User: What chemical problem does this site on the UpxY family transcription antiterminator from Rhodohalobacter pose?

Reply: It mixes aromatic and aliphatic side chains with charged ones, so a binder has to cover greasy surface without stranding charges away from water or a partner. All structures and all gains, losses and neutral effects here are computational estimates, not measurements.

User: These are the sequences.

Target: MNKDSLRSTSSQHSETMKEPTRNWYAFYLKPRHEKKASARLEEQYDFEIFCPLKEERVRWSDRWKTVTKPYIPGYLFACVTEKERRIVLEDRSVFRTVCWKGRPAVIREEEIETVKRITGHPDVEDIRLEQISPGDRVSIDSGEFRELNGIVVNVKGNRASVRLESLHSNMTFTVKRSVLNLVS

Starting minibinder: DDDEEDERLFDLMDELIERLMEAEDDDSSSSDDPPRFSPLDILMVGQFLDGFENARAKIRALERMLRSLDDD

The two are predicted to dock like this:
Amino acid sequence: MNKDSLRSTSSQHSETMKEPTRNWYAFYLKPRHEKKASARLEEQYDFEIFCPLKEERVRWSDRWKTVTKPYIPGYLFACVTEKERRIVLEDRSVFRTVCWKGRPAVIREEEIETVKRITGHPDVEDIRLEQISPGDRVSIDSGEFRELNGIVVNVKGNRASVRLESLHSNMTFTVKRSVLNLVS
Amino acid sequence: DDDEEDERLFDLMDELIERLMEAEDDDSSSSDDPPRFSPLDILMVGQFLDGFENARAKIRALERMLRSLDDD
Repeated sequence: MNKDSLRSTSSQHSETMKEPTRNWYAFYLKPRHEKKASARLEEQYDFEIFCPLKEERVRWSDRWKTVTKPYIPGYLFACVTEKERRIVLEDRSVFRTVCWKGRPAVIREEEIETVKRITGHPDVEDIRLEQISPGDRVSIDSGEFRELNGIVVNVKGNRASVRLESLHSNMTFTVKRSVLNLVS
Repeated sequence: DDDEEDERLFDLMDELIERLMEAEDDDSSSSDDPPRFSPLDILMVGQFLDGFENARAKIRALERMLRSLDDD
């Protein structure tokens, strides 16, 4: 009599309702609200939150100062169920979930750990910049950007403006010289 | 206003993520599942954008990157 009661698959829909799946999602936040929203959500709801922050040392005329700023203004990550995701969206600092074609984009946990590793390391290397000049071909040695090549269009102090070759654009952006490597 | 620039920035980021995730749409057996993506793409764009000092410059960088992805 009970031959059909076994729910023939491990993901049988009826059992999924017992233990809602938690997934990592990304959220857009108001700039400068990252720490406030993260603290609030972690403390009030016990959600696992990751807000990617970068520590930078900034030299002032008379001392060094360490500041913390977001990698992307207005982002945080949260490991939540669908119901909990809607709670996150009710926070005053939260604009919306990052989506793909109208669906929340789901991030694997191992991908989050990779993000934590990358954002926990300054993406700055001391490269031999004494010969970086306008017209030089360089690559960007900044974590996952190592494959981007460009032409230096201007050098100003410890910064250089670079035009990326792979983007087929006239876009110029300014980066620290220490993340640039001369290429052949 | 700043809020309008933030909304434009978010729209462009969603669009970029959408373009990058299309290569991962081949995920297997369960086509009803939401597509999965690598947060490294978000990080790479975030590190790239950290080199620009204001929202307008970031928006322009994203627009050009999206056009580049359209090129063959």

Each step edits the best design so far, the parent. What does E18L+Q47I do?

Reply: The pair is computed to be favorable and is kept. In helix 1, Leu18 retains the glutamate's contact with target Trp100 but not Lys101. In helix 2, Ile47 meets target Ile127, where glutamine lay against Tyr71. Nonpolar side chains plausibly suit these partners, but the pose shifts and neither edit can be credited alone.

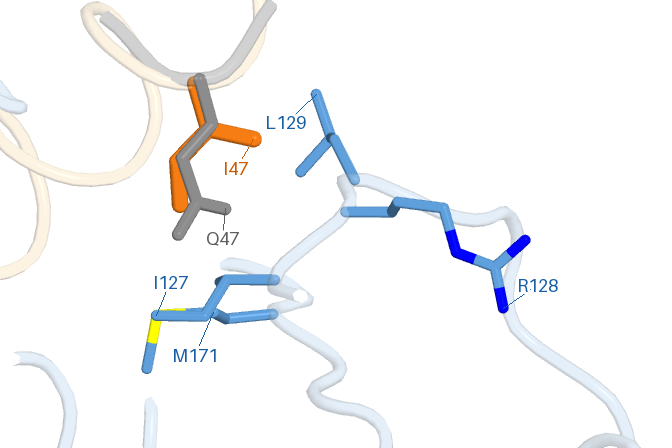
Q47I near target Ile127, Leu129 and Met171, with the old binder overlaid on the new pose, the old side chain gray, the new orange and target residues blue. Dashes in these pictures mark polar contacts in a single prediction; a bond that most other predictions lack is treated as absent in the text.

User: What about L18E+P34E+M44E?

Reply: Predicted binding is greatly reduced, with no reliable pose, so the parent stays. Binder Leu18 touched target Trp100, loop residue Pro34 touched Val106, and Met44 in helix 2 touched Leu129 and Ser169. Adding charge at these largely nonpolar contacts may be costly, but the edits cannot be separated.

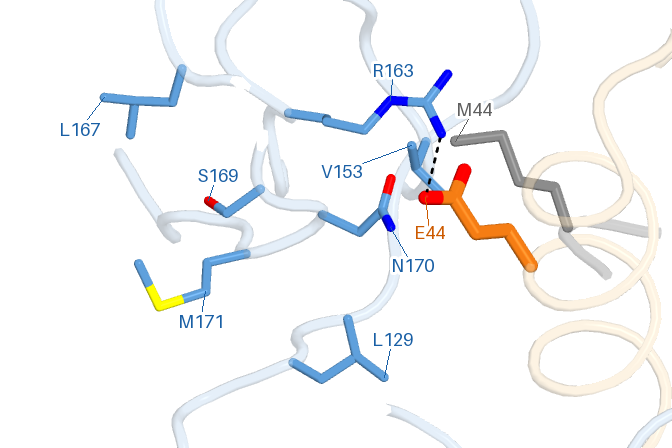
M44E with target Leu129, Ser169 and Asn170.

User: And G46A?

Reply: This edit is favored by the calculation and carried forward. Gly46 in helix 2 only grazed target Tyr71, whereas alanine rests against Ile72. The methyl group probably fills a small space, and alanine also suits a helix better than glycine.

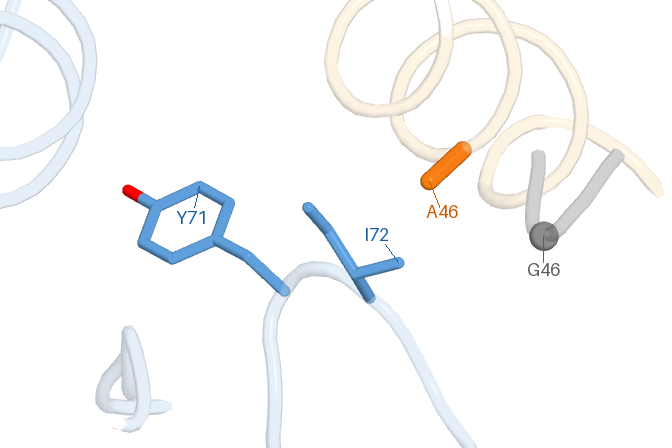
G46A beside target Tyr71 and Ile72.

User: How does L16M+L18V+E22F fare?

Reply: It is strongly disfavored by the calculation and dropped, as no dependable pose emerges. In helix 1, Leu18 and Glu22 both touched target Trp100, while Leu16 had no consistent partner. Shorter, β-branched valine might reach the ring poorly or weaken the helix, though any of the edits could be responsible.

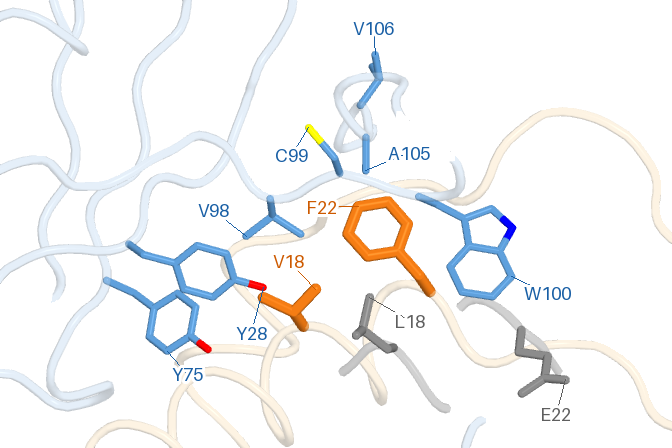
L18V+E22F overlaid on the parent's pose near target Val98, Cys99 and Trp100.

User: What happens with F37L?

Reply: It is predicted to destabilize the complex greatly and is not kept. In the binder's loop, leucine preserves the backbone hydrogen bond to target Val106 and the contacts with Val98 and Ile107, but loses the ring's contact with Ala26. Binder Met21 also leaves target Val98. In this pose, the smaller side chain may underfill the space.

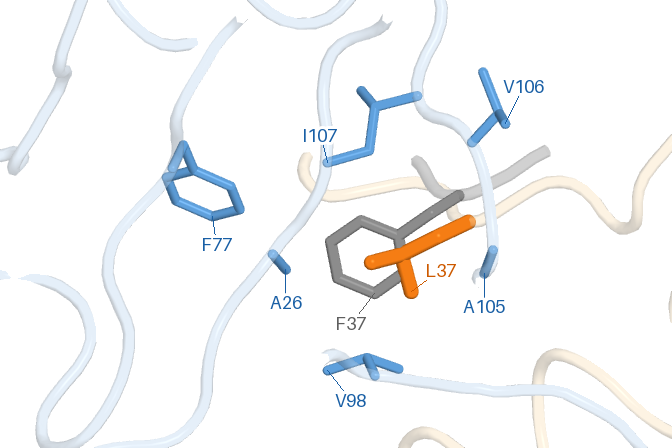
F37L among target Ala26, Val98, Val106 and Ile107.

User: What does D6R+S28A give?

Reply: The pair is computed to be highly unfavorable, leaving no trustworthy pose, and the parent stands. Asp6 in helix 1 formed a salt bridge with target Arg32, while loop residue Ser28 had no regular contact. The charge reversal is the likelier cause, but this step does not isolate it.

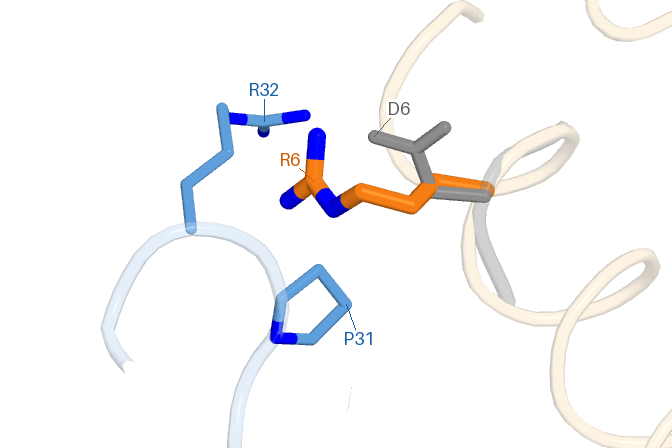
D6R overlaid on the parent's pose beside target Pro31 and Arg32.

User: And D6R alone?

Reply: Predicted binding again falls sharply, so it is discarded. Binder Arg6 lies against target Pro31 and Phe95, and the salt bridge to Arg32 is gone. The reversal is thus harmful by itself, presumably because a like charge replaces an attraction.

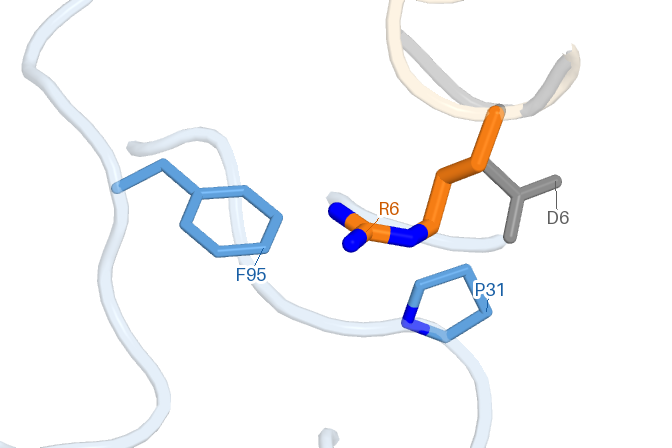
D6R near target Pro31 and Phe95, with the old binder overlaid on the new pose.

User: What is the effect of E22K?

Reply: It is disfavored by the calculation and left behind. Lysine in helix 1 touches target Trp100 just as glutamate did, so the contacts do not explain the loss. Repulsion from target Lys101, which paired with Glu22 in the starting design, is one possibility.

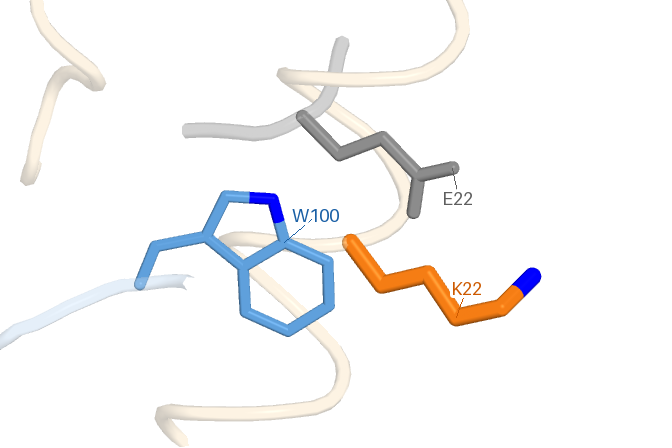
E22K beside target Trp100.

User: How about L18W+M21R+S68Y?

Reply: This set is predicted to destabilize the complex, so the parent remains. Binder Trp18 still meets target Trp100, but Arg21 gives up the methionine's contacts with Val98 and Trp100. Position 68 in helix 3 has no lasting target contact either way. Losing methionine's nonpolar packing may matter, although the pose also moves.

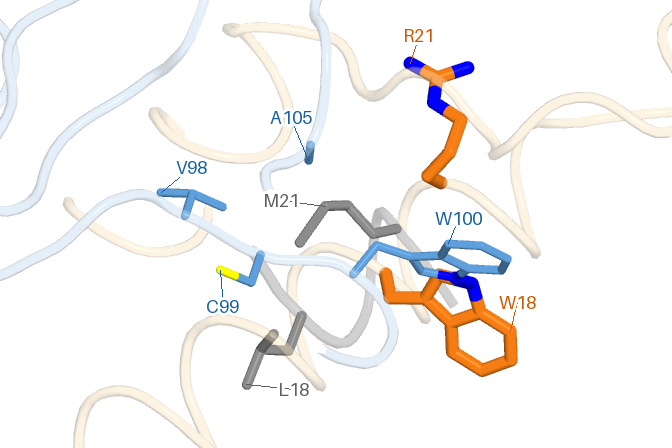
L18W+M21R near target Val98 and Trp100.

User: What does D50A do?

Reply: The edit is computed to be very unfavorable and is rejected, with no credible pose. Asp50 in helix 2 formed salt bridges with target Lys54 and Lys69. Alanine can make neither, which suggests that these charge pairs help position this parent.

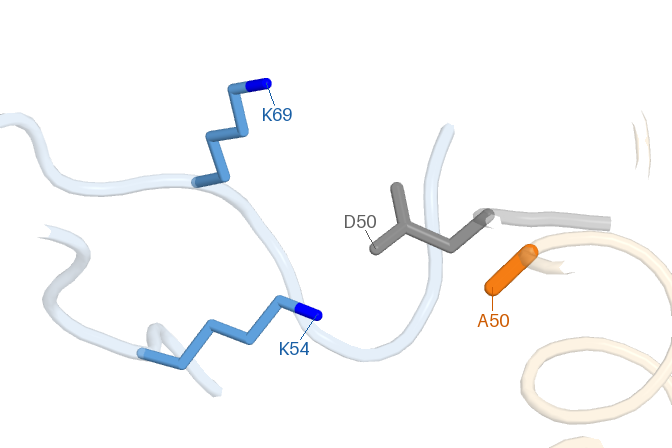
D50A with target Lys54 and Lys69.

User: And L43A?

Reply: Predicted binding drops steeply, no convincing pose remains, and leucine is retained. Leu43 in helix 2 nestled among target Tyr71, Ile72, Val115, Ile118 and Thr119. A lone methyl group probably leaves a cavity in that hydrophobic patch.

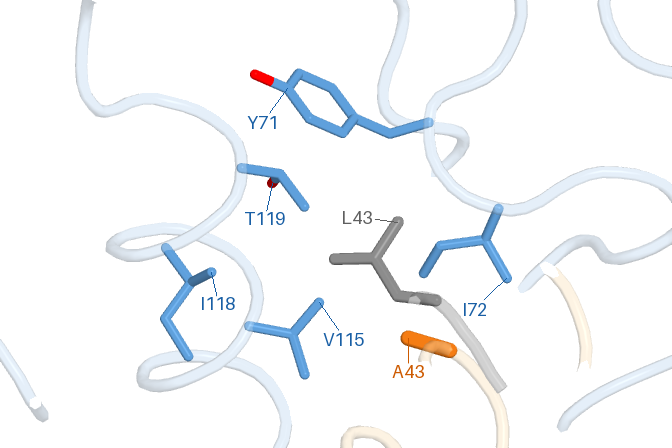
L43A amid target Tyr71, Ile72, Val115, Ile118 and Thr119.

User: What comes of F37L+P39I+L40F?

Reply: The combination is predicted to stabilize the complex greatly and becomes the parent. Binder Leu37 exchanges target Ala26 and Val98 for Ala105, keeps Ile107, and adds a backbone hydrogen bond with Arg108 to the one with Val106. In helix 2, Ile39 trades target Ile107 for Ile72 and keeps Phe77, Glu111 and Val115. Unlike proline it has a backbone NH, and its backbone now hydrogen bonds to Glu111. Phe40 lies against target Glu111, Thr114 and Val115, where leucine made only glancing contact.

The pose shifts, and binder Glu7 regains a salt bridge with target Arg96. Since F37L alone was strongly disfavored, leucine's fit seems to depend on the accompanying edits, whose separate shares are unknown.

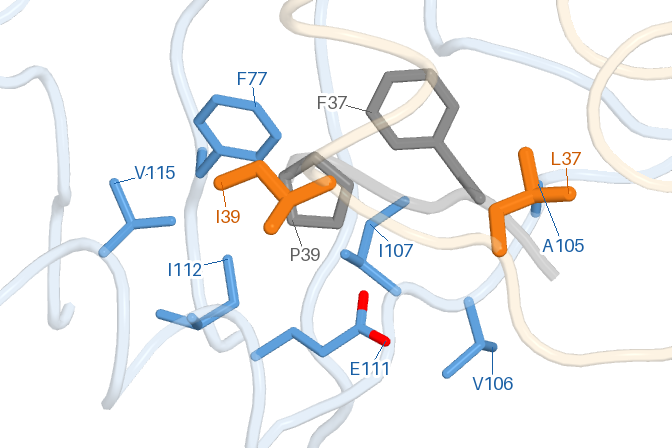
F37L+P39I near target Phe77, Ala105, Val106, Ile107, Glu111 and Val115.

User: What about R19K+M44E+L66I?

Reply: Predicted binding is essentially unchanged, and the parent is kept. Binder positions 19 and 66 make no persistent target contact before or after their conservative swaps. Glu44 touches target Leu129, which methionine only brushed in this parent. The pose shifts and binder Asp26 pairs with target Lys176, without net benefit.

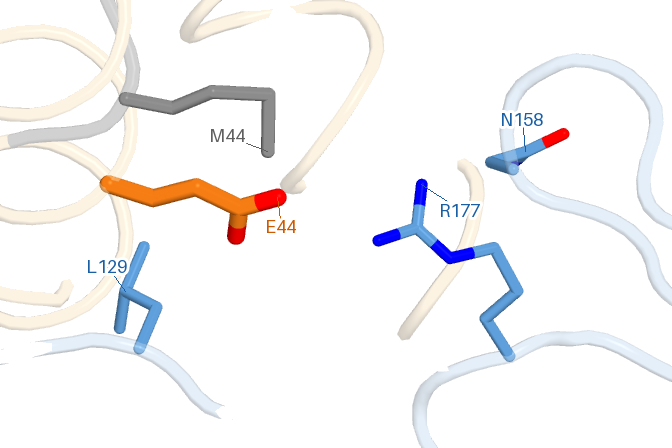
M44E with target Leu129, Asn158 and Arg177.

User: And D27R+P34E+M44E?

Reply: The calculation finds this about neutral, so it is not adopted. Loop position 27 stays clear of the target. Binder Glu34 trades proline's contact with target Trp100 for a salt bridge to Arg103, while Glu44 touches Leu129 and hydrogen bonds to Asn170. The new polar bonds may only repay the cost of shedding water. Tolerating both glutamates here casts suspicion on L18E in the earlier step, though that parent differed.

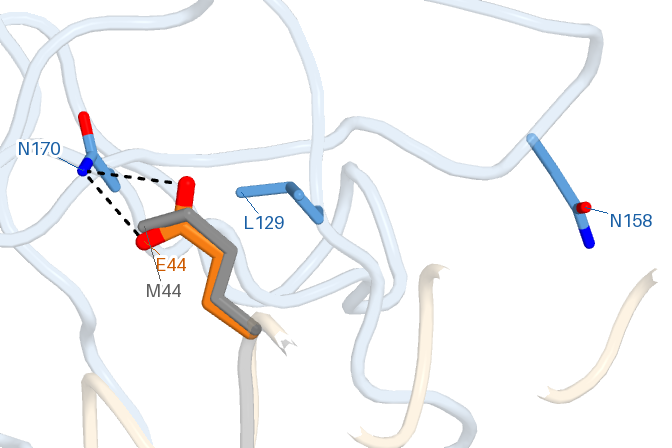
M44E with target Leu129, Asn158 and Asn170.

User: How does D25E+L37F turn out?

Reply: It is heavily disfavored by the calculation and set aside. In the loop, Glu25 reaches target Trp100 and Lys101, where aspartate had no stable partner. Binder Phe37 keeps target Val106 and Ile107 but loses Ala105 and the backbone bond with Arg108. The pose shifts, and binder Glu7, Phe10 and Asp11 lose their polar bonds to target Arg96. The ring may fit poorly alongside Ile39 and Phe40, but D25E could also contribute.

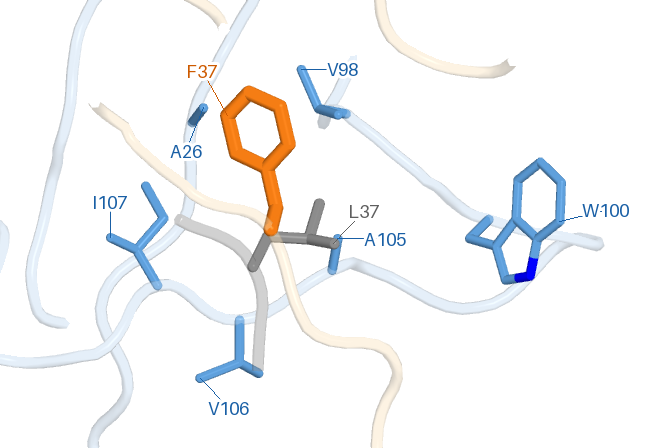
L37F near target Ala26, Val98, Ala105, Val106 and Ile107.

User: Which design is best overall?

Reply: The one carrying E18L+F37L+P39I+L40F+G46A+Q47I. Its predicted binding is greatly improved over the start, and its interface is modelled with confidence.

Its sequence is: DDDEEDERLFDLMDELILRLMEAEDDDSSSSDDPPRLSIFDILMVAIFLDGFENARAKIRALERMLRSLDDD

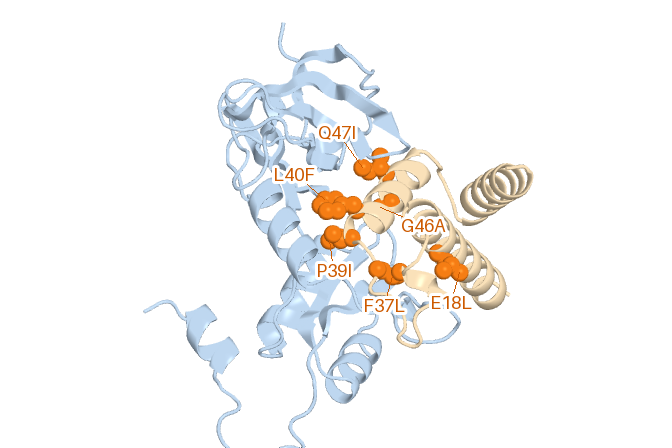
The whole final complex, with the target pale blue, the binder pale orange and side chains that differ from the start as orange spheres.

User: What does this target want from a binder?

Reply: The predictions favor a nonpolar face on helix 2. Binder Ile39, Phe40, Ile42, Leu43, Ala46 and Ile47 cover target Ile72, Tyr75, Phe77, Val115 and Ile127, with bulk at 43 and a methyl group at 46 supported by single edits. The loop pairs its backbone with target Val106 and Arg108, and the preferred hydrophobic residue at binder position 37 depends on context: phenylalanine with Pro39 and Leu40, apparently leucine with Ile39 and Phe40.

On helix 1, the favored design sets Phe10 and Met13 against target Tyr28, Leu18 against Trp100, and acidic Glu7, Asp11 and Asp14 around Arg96. The calculations argue against positive charge at binder positions 6 and 22 and against trimming Leu43 or Asp50 to alanine, although those edits were made on an earlier parent, and Asp50 finally lies against target Pro73. Extra peripheral salt bridges bring no predicted gain in the combinations tried.